# A nanobody against a DUF3885 domain-containing protein: what does each mutation do?

## The starting design and how it sits

What is the target? It is a DUF3885 domain-containing protein from Cytophagales, and the sequence shown may be a single domain of it. The binder is a nanobody. Every structure and every outcome described here was computed, not measured in a laboratory, so whether any of these designs really binds is unknown.

Target sequence: MTVYPSKEWNKAQLKQHLIVIDHHLHEAAFNRNAPYTNVTQSLFIELLSLEGDLLQQAEQAGKRIDFLDEVGSNGKIQDITSLIYSMRQSVYNFNANRHTHENITVLVPDLNHFYGAGNGYFPNGLFFVCDHEDELAFFVGQDRIYFYRHLVRAFNEARTYLLATLNEQ

Starting nanobody sequence: QVQLVESGGGLVQPGGSLRLSCVDSRSTSSPYDANWYRQAPGKERELVAALYGNGATFYADSVKGRFTISRDNAKNTVYLQMRDLKPEDTAVYYCNLLYGVLDENGPWGQGTQVTVSS

This is the structural model for those sequences.
């Protein structure tokens, strides 16, 4: 995965980014009763990018957000930060592959979601398991991320650390 | 002034349990974040547990599996259930309620003393 270094934020820039992420996390598209649409997908992809940038800032400032609870590990995924980076990279690779393979009829991103507890198969053949009745899960390929247990938690841990740490400059 | 009231502390033997409470009588809204901190003599205040408005939680490694943070919105009360208490848990415990994504911690209330001793 390619992660480009970014300039460290000052606290004013942090606050602007926090407001945008917080707004995304409260979008009606993520509510239990919301229909799943292309808007939901776009908001999730944007949220991955925004939280990836936030987690990079937290790591640069001295605290990698590294919890593992219900994070599916593999050779590249070691914690919530690497999960978010990997999912963001998978979306990027889909776009690059689509450009490279011009006579492929459809390069469909393996982006799926499930609200609640259950198991089964998505239309793309991917088997899934979700463990919580009150949770929204997103899948990029085989990688699962929970909305509350993962995205919201990572946001809050990074936010708390960075608000206490970054300079007003 | 802080209008938060922490209560429920006391003297308890190792292995015992206590439930701390935090009330903000000024507010009818759920907080954005609810936090419990503790401070032992001569040490810095440390975050022990957090409950975010969306239900996500955080626990310090030293208390994970033993402490549970929760909220009763009908009573506008935040709780810290402490189980299997150890002498190193001895501290003044402080509640902190935040009502916005940009709020920082403080000002602090009086806290409630927890003493774990045989």
């Amino acid at each position: 995965m390619t992660v480009y270094p970014s300039k460290e934020w000052n606290k004013a820039q942090l606050k602007q980014h926090l407001i945008v992420i917080d707004h995304h996390l409260h979008e009606a598209a993520f509510n239990r009763n919301a229909p799943y649409t292309n808007v939901t997908q776009s908001l999730f992809i944007e949220l991955l990018s925004l939280e990836g940038d936030l987690l990079q800032q937290a790591e640069q400032a001295g605290k990698r957000i590294d919890f593992l609870d219900e994070v599916g590990s593999n050779g590249k995924i070691q914690d919530i930060t690497s999960l978010i980076y990997s999912m963001r990279q998978s979306v990027y690779n889909f776009n690059a592959n689509r450009h490279t393979h011009e006579n492929i009829t459809v390069l469909v991103p393996d982006l799926n979601h499930f609200y609640g507890a259950g198991n089964g198969y998505f239309p793309n053949g991917l088997f899934f398991v979700c463990d919580h009745e009150d949770e929204l899960a997103f899948f990029v390929g085989q990688d699962r991320i929970y909305f509350y247990r993962h995205l919201v938690r990572a946001f809050n841990e990074a936010r708390t650390y960075l608000l206490a740490t970054l300079n007003e400059q | 002034q802080v209008q938060l009231v922490e209560s429920g502390g006391g003297l308890v033997q190792p292995g015992g349990s206590l439930r701390l409470s935090c009330v903000d009588s000024r507010s009818t809204s759920s907080p954005y974040d609810a936090n419990w901190y503790r401070q032992a003599p001569g040490k810095e205040r440390e975050l022990v547990a957090a409950l975010y408005g969306n239900g996500a939680t955080f626990y310090a490694d030293s208390v994970k599996g033993r402490f549970t943070i929760s909220r009763d919105n009908a009573k506008n009360t935040v709780y810290l259930q402490m189980r299997d208490l150890k002498p190193e848990d001895t501290a003044v415990y402080y509640c902190n309620l935040l009502y916005g994504v940009l709020d920082e911690n403080g000002p602090w209330g009086q806290g409630t003393q927890v003493t774990v001793s045989s």

How does the starting design sit? Residues are numbered sequentially along each chain, not by an antibody scheme. The nanobody is modelled against a mostly helical face of the target, with loop residues such as target Tyr148 at the edge. In CDR1, binder Tyr32 hydrogen-bonds to target Asp22. In CDR2, Asn54 packs against target Tyr148. CDR3 does the most: Val101 nestles among target Leu18, Asp22 and Phe155 while its backbone hydrogen-bonds to Arg159, Leu102 lies against Lys15, Leu18 and Ile19, and Glu104 forms a salt bridge with Lys11, though target Glu168, of like charge, is close by.

## Tyr32Trp with Phe58Met

What happens if CDR1 Tyr32, which hydrogen-bonds to target Asp22, becomes tryptophan, while CDR2 Phe58, which has no steady target contact, becomes methionine?

The pair is predicted to impair binding, so the starting design remains the best design so far. Neither new side chain is placed reliably by the model. Tryptophan is larger and lacks tyrosine's hydroxyl, which may cost the link to Asp22, but the two mutations cannot be separated here.

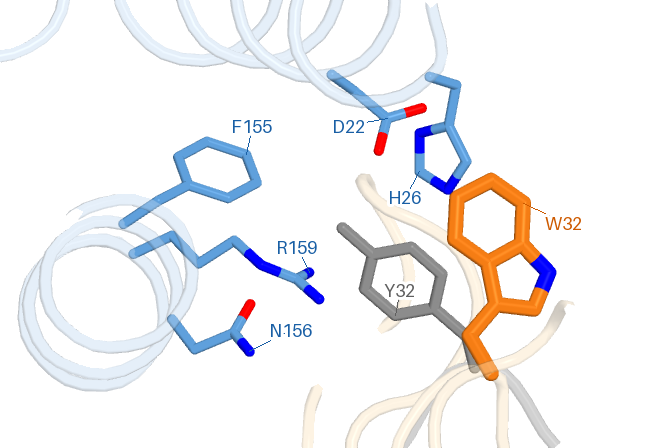
Close-up of Tyr32Trp with target residues Asp22, His26, Phe155, Asn156 and Arg159; the old side chain is gray, the new one orange and the target's residues blue. In every panel, a dashed line is a polar contact in that particular model; the text goes by what most predictions agree on, which may be fewer bonds.

## Gly55Gln

Gly55 sits in CDR2 without a steady contact to the target. What might a glutamine do there instead?

This single mutation is computed to be favorable, and the glutamine design becomes the best so far. Gln55 now packs against target Tyr148. The whole pose shifts too: binder Tyr52 gains a hydrogen bond and packing with His26, and Thr57 reaches Tyr148, while Asn54 lets go of that tyrosine. A likely reason is that glycine has no side chain to offer, whereas glutamine can cover part of the tyrosine.

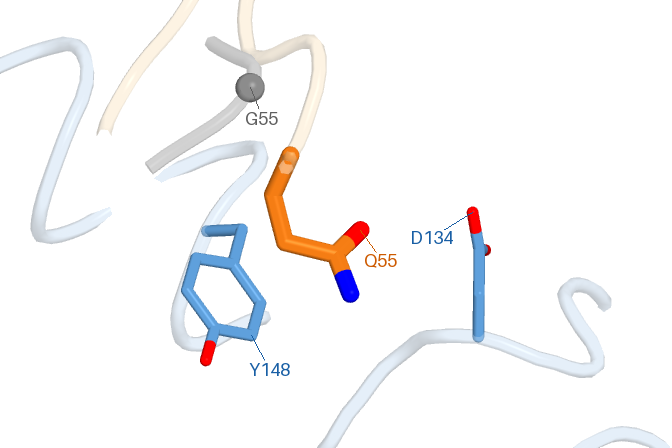
Close-up of Gly55Gln with target residues Asp134 and Tyr148.

## Tyr52Lys with Phe58Lys

Can CDR2 take two lysines? In the best design so far, Tyr52 hydrogen-bonds to target His26 and packs on His26, Tyr148 and Val152, and Phe58 rests on target Arg153. Both become lysine in this round.

Predicted affinity falls sharply, and the pair is not carried forward. The model gives no dependable position for either lysine. Losing two aromatic rings, and placing a positive charge near Arg153, probably both hurt, though the round does not say which matters more.

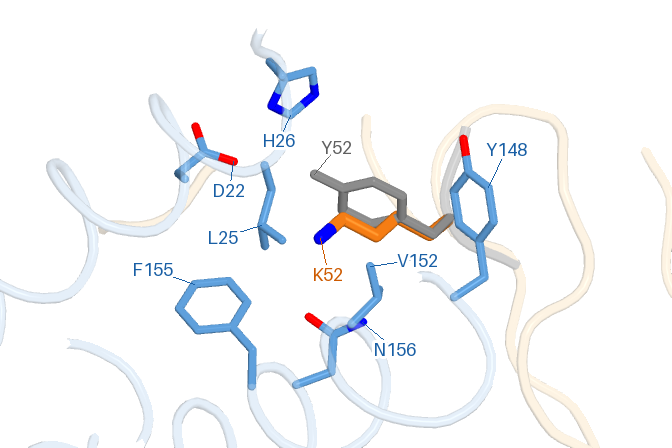
Close-up of Tyr52Lys, laid onto the earlier design's pose, with target residues Asp22, Leu25, His26, Tyr148, Val152, Phe155 and Asn156.

## Thr57Ile with Leu98Arg

What if CDR2 Thr57, packed on target Tyr148 and Val152, becomes isoleucine, and CDR3 Leu98, which only grazes target Arg159, becomes arginine?

By the score the double mutant is superior, and it becomes the best design so far. Ile57 keeps both neighbors and adds packing on Arg153. Arg98 hydrogen-bonds to target Thr160, despite sitting near the like-charged Arg159. Elsewhere, Tyr32 now packs on Arg159, while Tyr52 gives up its contacts with His26. Isoleucine's larger greasy surface plausibly helps, as may the new hydrogen bond, but the credit belongs to the pair.

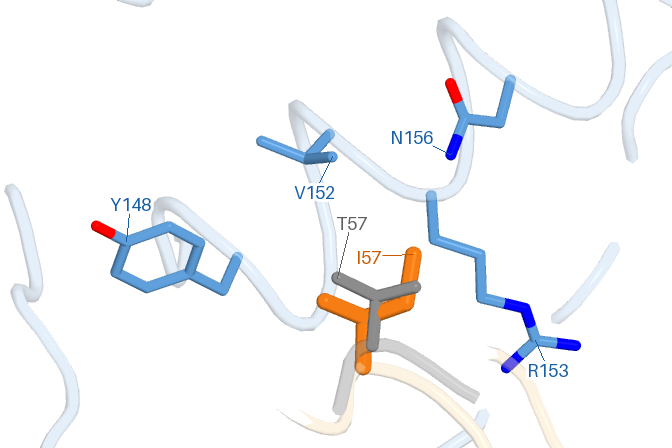
Close-up of Thr57Ile with target residues Tyr148, Val152, Arg153 and Asn156.

## Val101Tyr

Val101 sits in CDR3 against target Leu18, Asp22 and Phe155, and its backbone hydrogen-bonds to Arg159. Is there room for a tyrosine?

The variant is predicted to bind much worse, and the best design so far stands. Tyrosine finds no trustworthy placement in the model. Its bulk is the likeliest problem, since valine already sits closely among these neighbors.

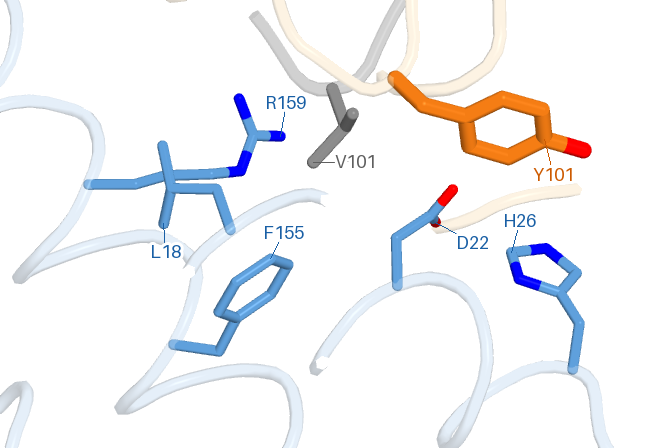
Close-up of Val101Tyr, laid onto the earlier design's pose, with target residues Leu18, Asp22, His26, Phe155 and Arg159.

## Val101Leu with Asp103Thr

Would a gentler enlargement suit the same spot? Val101, with the contacts just described, becomes leucine, and its CDR3 neighbor Asp103, which lightly touches target Arg159 and Leu163, becomes threonine.

This combination is inferior by the score, and it is set aside. Leu101 actually packs on more residues, adding Ile19 and Arg159 and keeping the backbone hydrogen bond, while Thr103 retains only a light touch on Leu163. However, Glu104 loses its salt bridge with target Lys11 and turns to Asn167. That lost charge pairing may outweigh the added packing, though either mutation could be behind it.

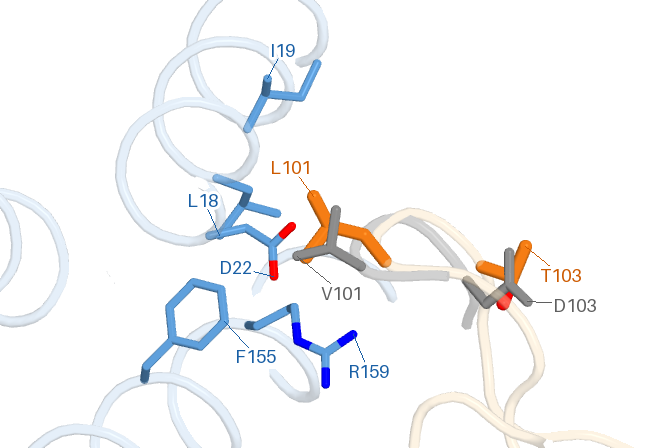
Close-up of Val101Leu and Asp103Thr with target residues Leu18, Ile19, Asp22, Phe155 and Arg159.

## Gln55Gly with Arg98Pro

What follows if Gln55, packed on target Asp134 and Tyr148, returns to glycine, while Arg98, hydrogen-bonded to Thr160 and close to Arg159, becomes proline?

The change is computed to be strongly unfavorable, leaving the best design so far in place. No reliable pose emerges for either residue. Glycine removes the packing side chain and proline cannot replace arginine's polar contact, so both losses may contribute.

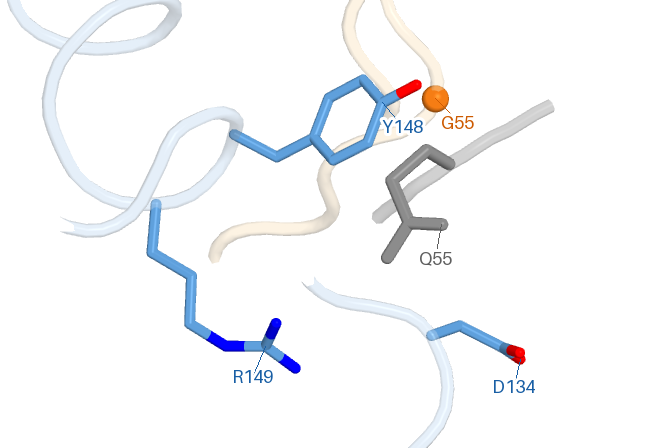
Close-up of Gln55Gly, laid onto the earlier design's pose, with target residues Asp134, Tyr148 and Arg149.

## Val101Glu

Could a negative charge work at Val101, which packs on target Leu18, Asp22 and Phe155 and has Arg159 within reach of its backbone?

Predicted affinity drops by a large margin, and valine stays. The model cannot settle the glutamate with any confidence. An acid here would sit near target Asp22, of like charge, and among greasy side chains; the nearby arginine apparently does not make up for that.

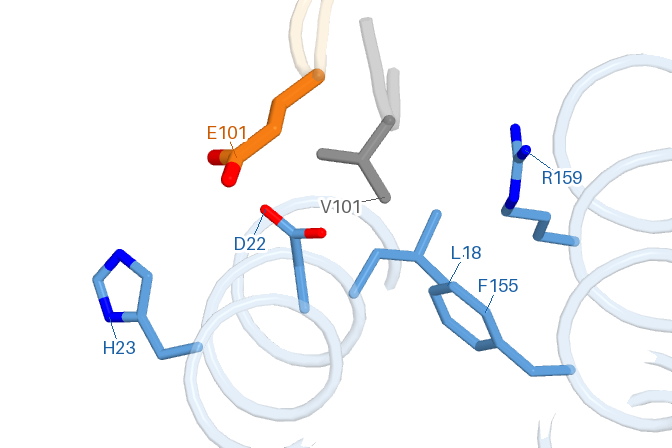
Close-up of Val101Glu, laid onto the earlier design's pose, with target residues Leu18, Asp22, His23, Phe155 and Arg159.

## Tyr32Trp with Ile57Thr

How does tryptophan at position 32 fare in this newer background? Tyr32 now hydrogen-bonds to target Asp22 and packs on Asp22, His26 and Arg159. In the same round Ile57, packed on Tyr148, Val152 and Arg153, goes back to threonine.

The double mutant is predicted to bind far worse, and it is dropped. Neither replacement has a position worth trusting. Tryptophan lacks the tyrosine hydroxyl and threonine offers less greasy surface than isoleucine, so either could be at fault.

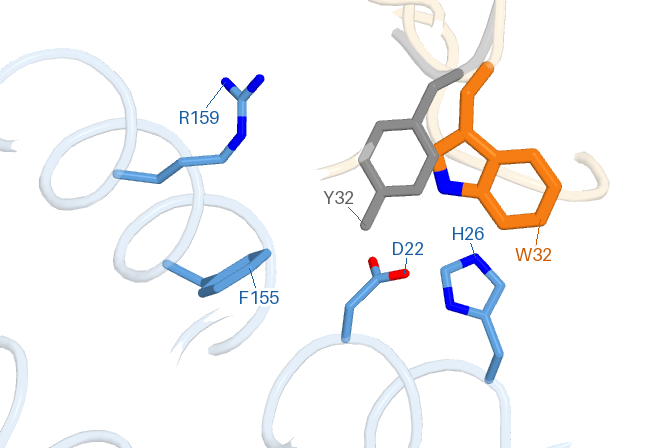
Close-up of Tyr32Trp with target residues Asp22, His26, Phe155 and Arg159.

## Gln55Gly with Arg98Glu

Arg98 lies close to target Arg159, so might an opposite charge do better? It becomes glutamate while Gln55, again packed on Asp134 and Tyr148, becomes glycine.

Binding is predicted to be severely impaired, and the best design so far does not change. Both new residues lack a confident placement. Simple charge attraction would have favored glutamate near Arg159, so charge alone does not explain the result; the loss of Gln55 may be part of it.

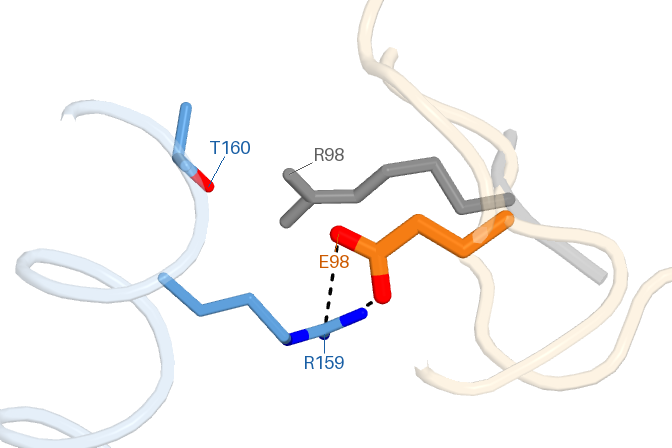
Close-up of Arg98Glu with target residues Arg159 and Thr160.

## Tyr32Lys

Can Tyr32 be exchanged for a lysine, which could pair with the negative charge of target Asp22? The tyrosine it replaces hydrogen-bonds to Asp22 and packs on Asp22, His26 and Arg159.

By the score, this variant is far inferior, so tyrosine is kept. Lys32 does form a salt bridge with Asp22, but the tyrosine's packing is gone. Neighbors change as well: Tyr52 leaves Tyr148 for Asp22 and His26, Ile57 loses Arg153, and Glu104 gives up its salt bridge with Lys11. One new charge pair probably cannot repay the loss of the aromatic ring.

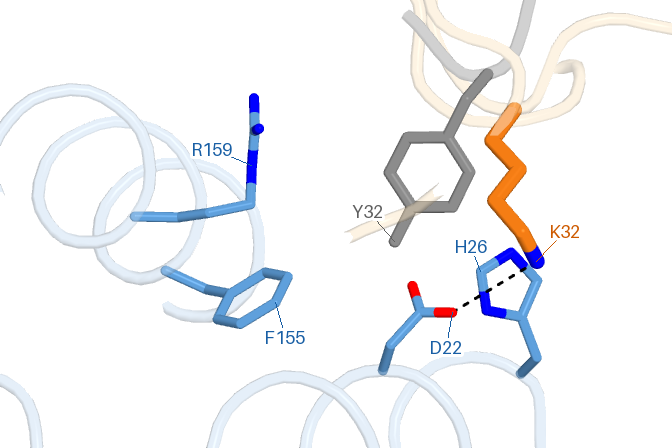
Close-up of Tyr32Lys with target residues Asp22, His26, Phe155 and Arg159.

## Asp33His with Tyr52Thr

What do Asp33 and Tyr52 contribute? Asp33, in CDR1, forms a salt bridge with target Arg159 and becomes histidine; Tyr52, in CDR2, packs on Tyr148 and Val152 and becomes threonine.

The pair is computed to be highly unfavorable and goes no further. The model places neither residue securely. Histidine cannot supply the negative charge that Arg159 pairs with, and threonine has no ring to pack, but the two losses remain entangled.

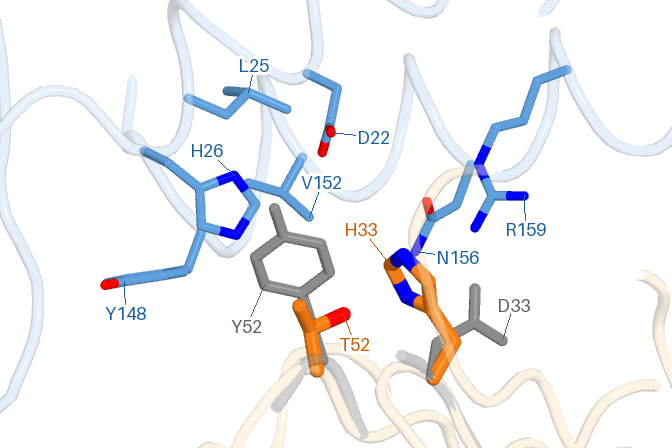
Close-up of Tyr52Thr and Asp33His, laid onto the earlier design's pose, with target residues Asp22, Leu25, His26, Tyr148, Val152, Asn156 and Arg159.

## Gly100Lys with Glu104Arg

Does CDR3 tolerate two positive charges? Gly100, which just brushes target Arg159, becomes lysine, and Glu104, salt-bridged to Lys11 and packed on Leu163, becomes arginine.

Predicted affinity is essentially unchanged, so the earlier design is retained. Lys100 still only brushes Arg159. Arg104 loses the salt bridge but hydrogen-bonds to the backbone of Leu163 and keeps packing on that residue, which may balance the books.

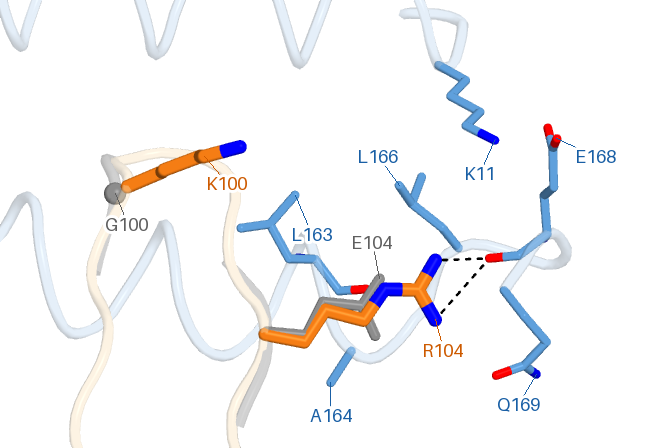
Close-up of Glu104Arg and Gly100Lys with target residues Lys11, Leu163, Ala164, Leu166, Glu168 and Gln169.

## Phe58Ser with Gly100Ser

What if two small polar residues come in together? Phe58, resting on target Arg153, and Gly100, lightly touching Arg159, both become serine.

This double mutant is predicted to improve binding and takes over as the best design so far. Ser58 still packs on Arg153 and Ser100 still makes only light contact with Arg159, while Val101 gains packing on Arg159 and loses Leu18. These modest shifts do not clearly explain the gain, nor do they show which serine matters.

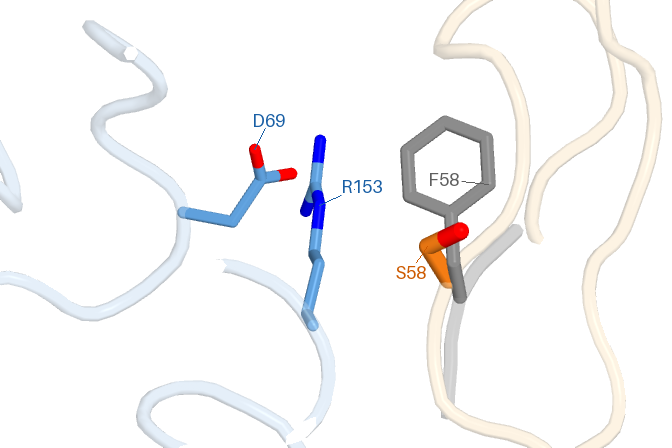
Close-up of Phe58Ser with target residues Asp69 and Arg153.

## Ser100Pro

Ser100 makes only slight contact with target Arg159. Does it matter, then, if it becomes proline?

It is predicted to matter a great deal: the variant binds much worse in the model, and serine stays. Proline's placement is uncertain. With so little contact to lose, the cause may lie in the loop itself, because proline is rigid and restricts the backbone.

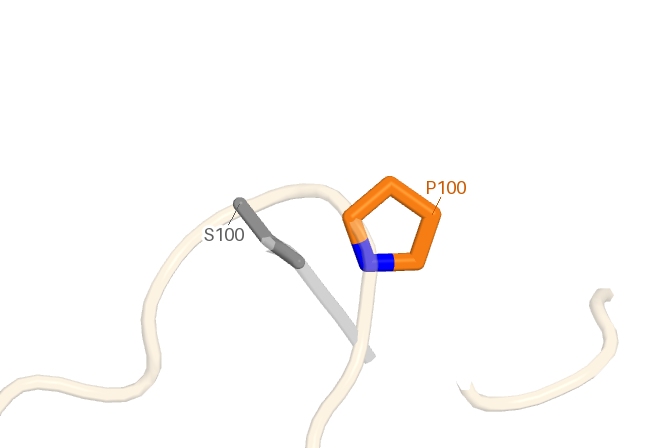
Close-up of Ser100Pro, laid onto the earlier design's pose; no target residue is close enough to be drawn.

## Ile57Asn with Glu104Pro

How much rests on Ile57, now packed on target Tyr148, Val152, Arg153 and Asn156, and on Glu104, with its salt bridge to Lys11 and packing on Leu163? They become asparagine and proline.

Predicted affinity falls steeply, and the pair is rejected. Asn57 keeps only Tyr148, and Pro104 merely grazes Leu163 and Asn167, although neighboring Asn105 picks up Thr160. Lost greasy packing and a lost charge pair are both plausible causes.

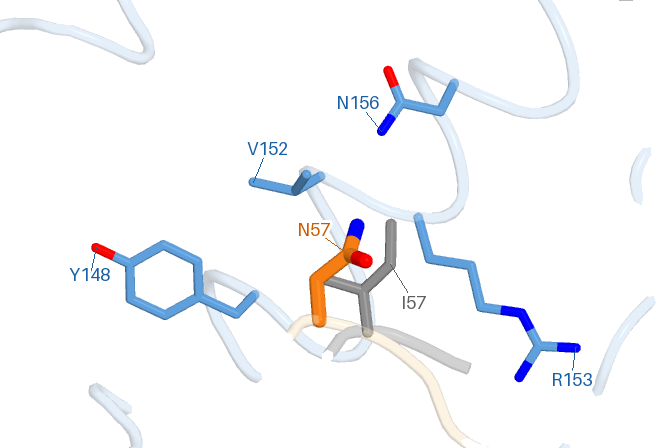
Close-up of Ile57Asn with target residues Tyr148, Val152, Arg153 and Asn156.

## The best design overall

Which design comes out ahead? It is the one carrying Gly55Gln, Thr57Ile, Leu98Arg, Phe58Ser and Gly100Ser, and it is predicted to bind far better than the start.

Final nanobody sequence: QVQLVESGGGLVQPGGSLRLSCVDSRSTSSPYDANWYRQAPGKERELVAALYGNQAISYADSVKGRFTISRDNAKNTVYLQMRDLKPEDTAVYYCNLRYSVLDENGPWGQGTQVTVSS

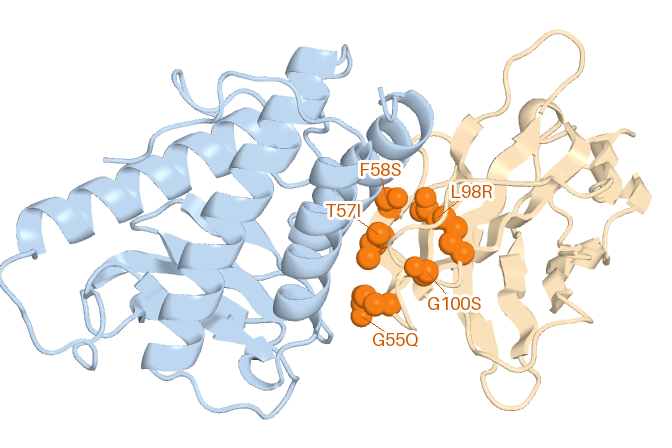
The whole final complex, with the target pale blue, the binder pale orange and the side chains that differ from the start shown as orange spheres.

## What this target wants from a binder

Which positions carry the interface? The predictions favor a compact, greasy residue at 101, facing target Asp22, Phe155 and Arg159. Valine serves best there: tyrosine and glutamate each fail alone, and leucine does worse alongside another mutation. Next to it, Leu102 packs on Lys15, Leu18 and Ile19 and was never varied.

Position 32 favors tyrosine, which combines a ring with a hydrogen bond to Asp22. Lysine alone is much worse despite its salt bridge, and tryptophan does worse in both of its pairings.

What suits the edge near Tyr148? Glutamine at 55 helps by itself, and in the final model it also hydrogen-bonds to Asp134. Isoleucine at 57 looks favorable for its broad packing, and arginine at 98 for its hydrogen bond to Thr160, but they arrived together, and later replacements at either position were also paired. Tyr52 and Asp33 appear useful, for ring packing and for a salt bridge with Arg159, on similarly entangled evidence.

Where is there more freedom? Glu104 pairs with Lys11, yet arginine there, together with Gly100Lys, costs nothing overall. Serine at 58 and 100 is favored as a pair.

What is best avoided? The predictions speak against proline at 100, and against bulk or negative charge at 101. They also caution against trading packed surface for a single new charge, as Tyr32Lys does.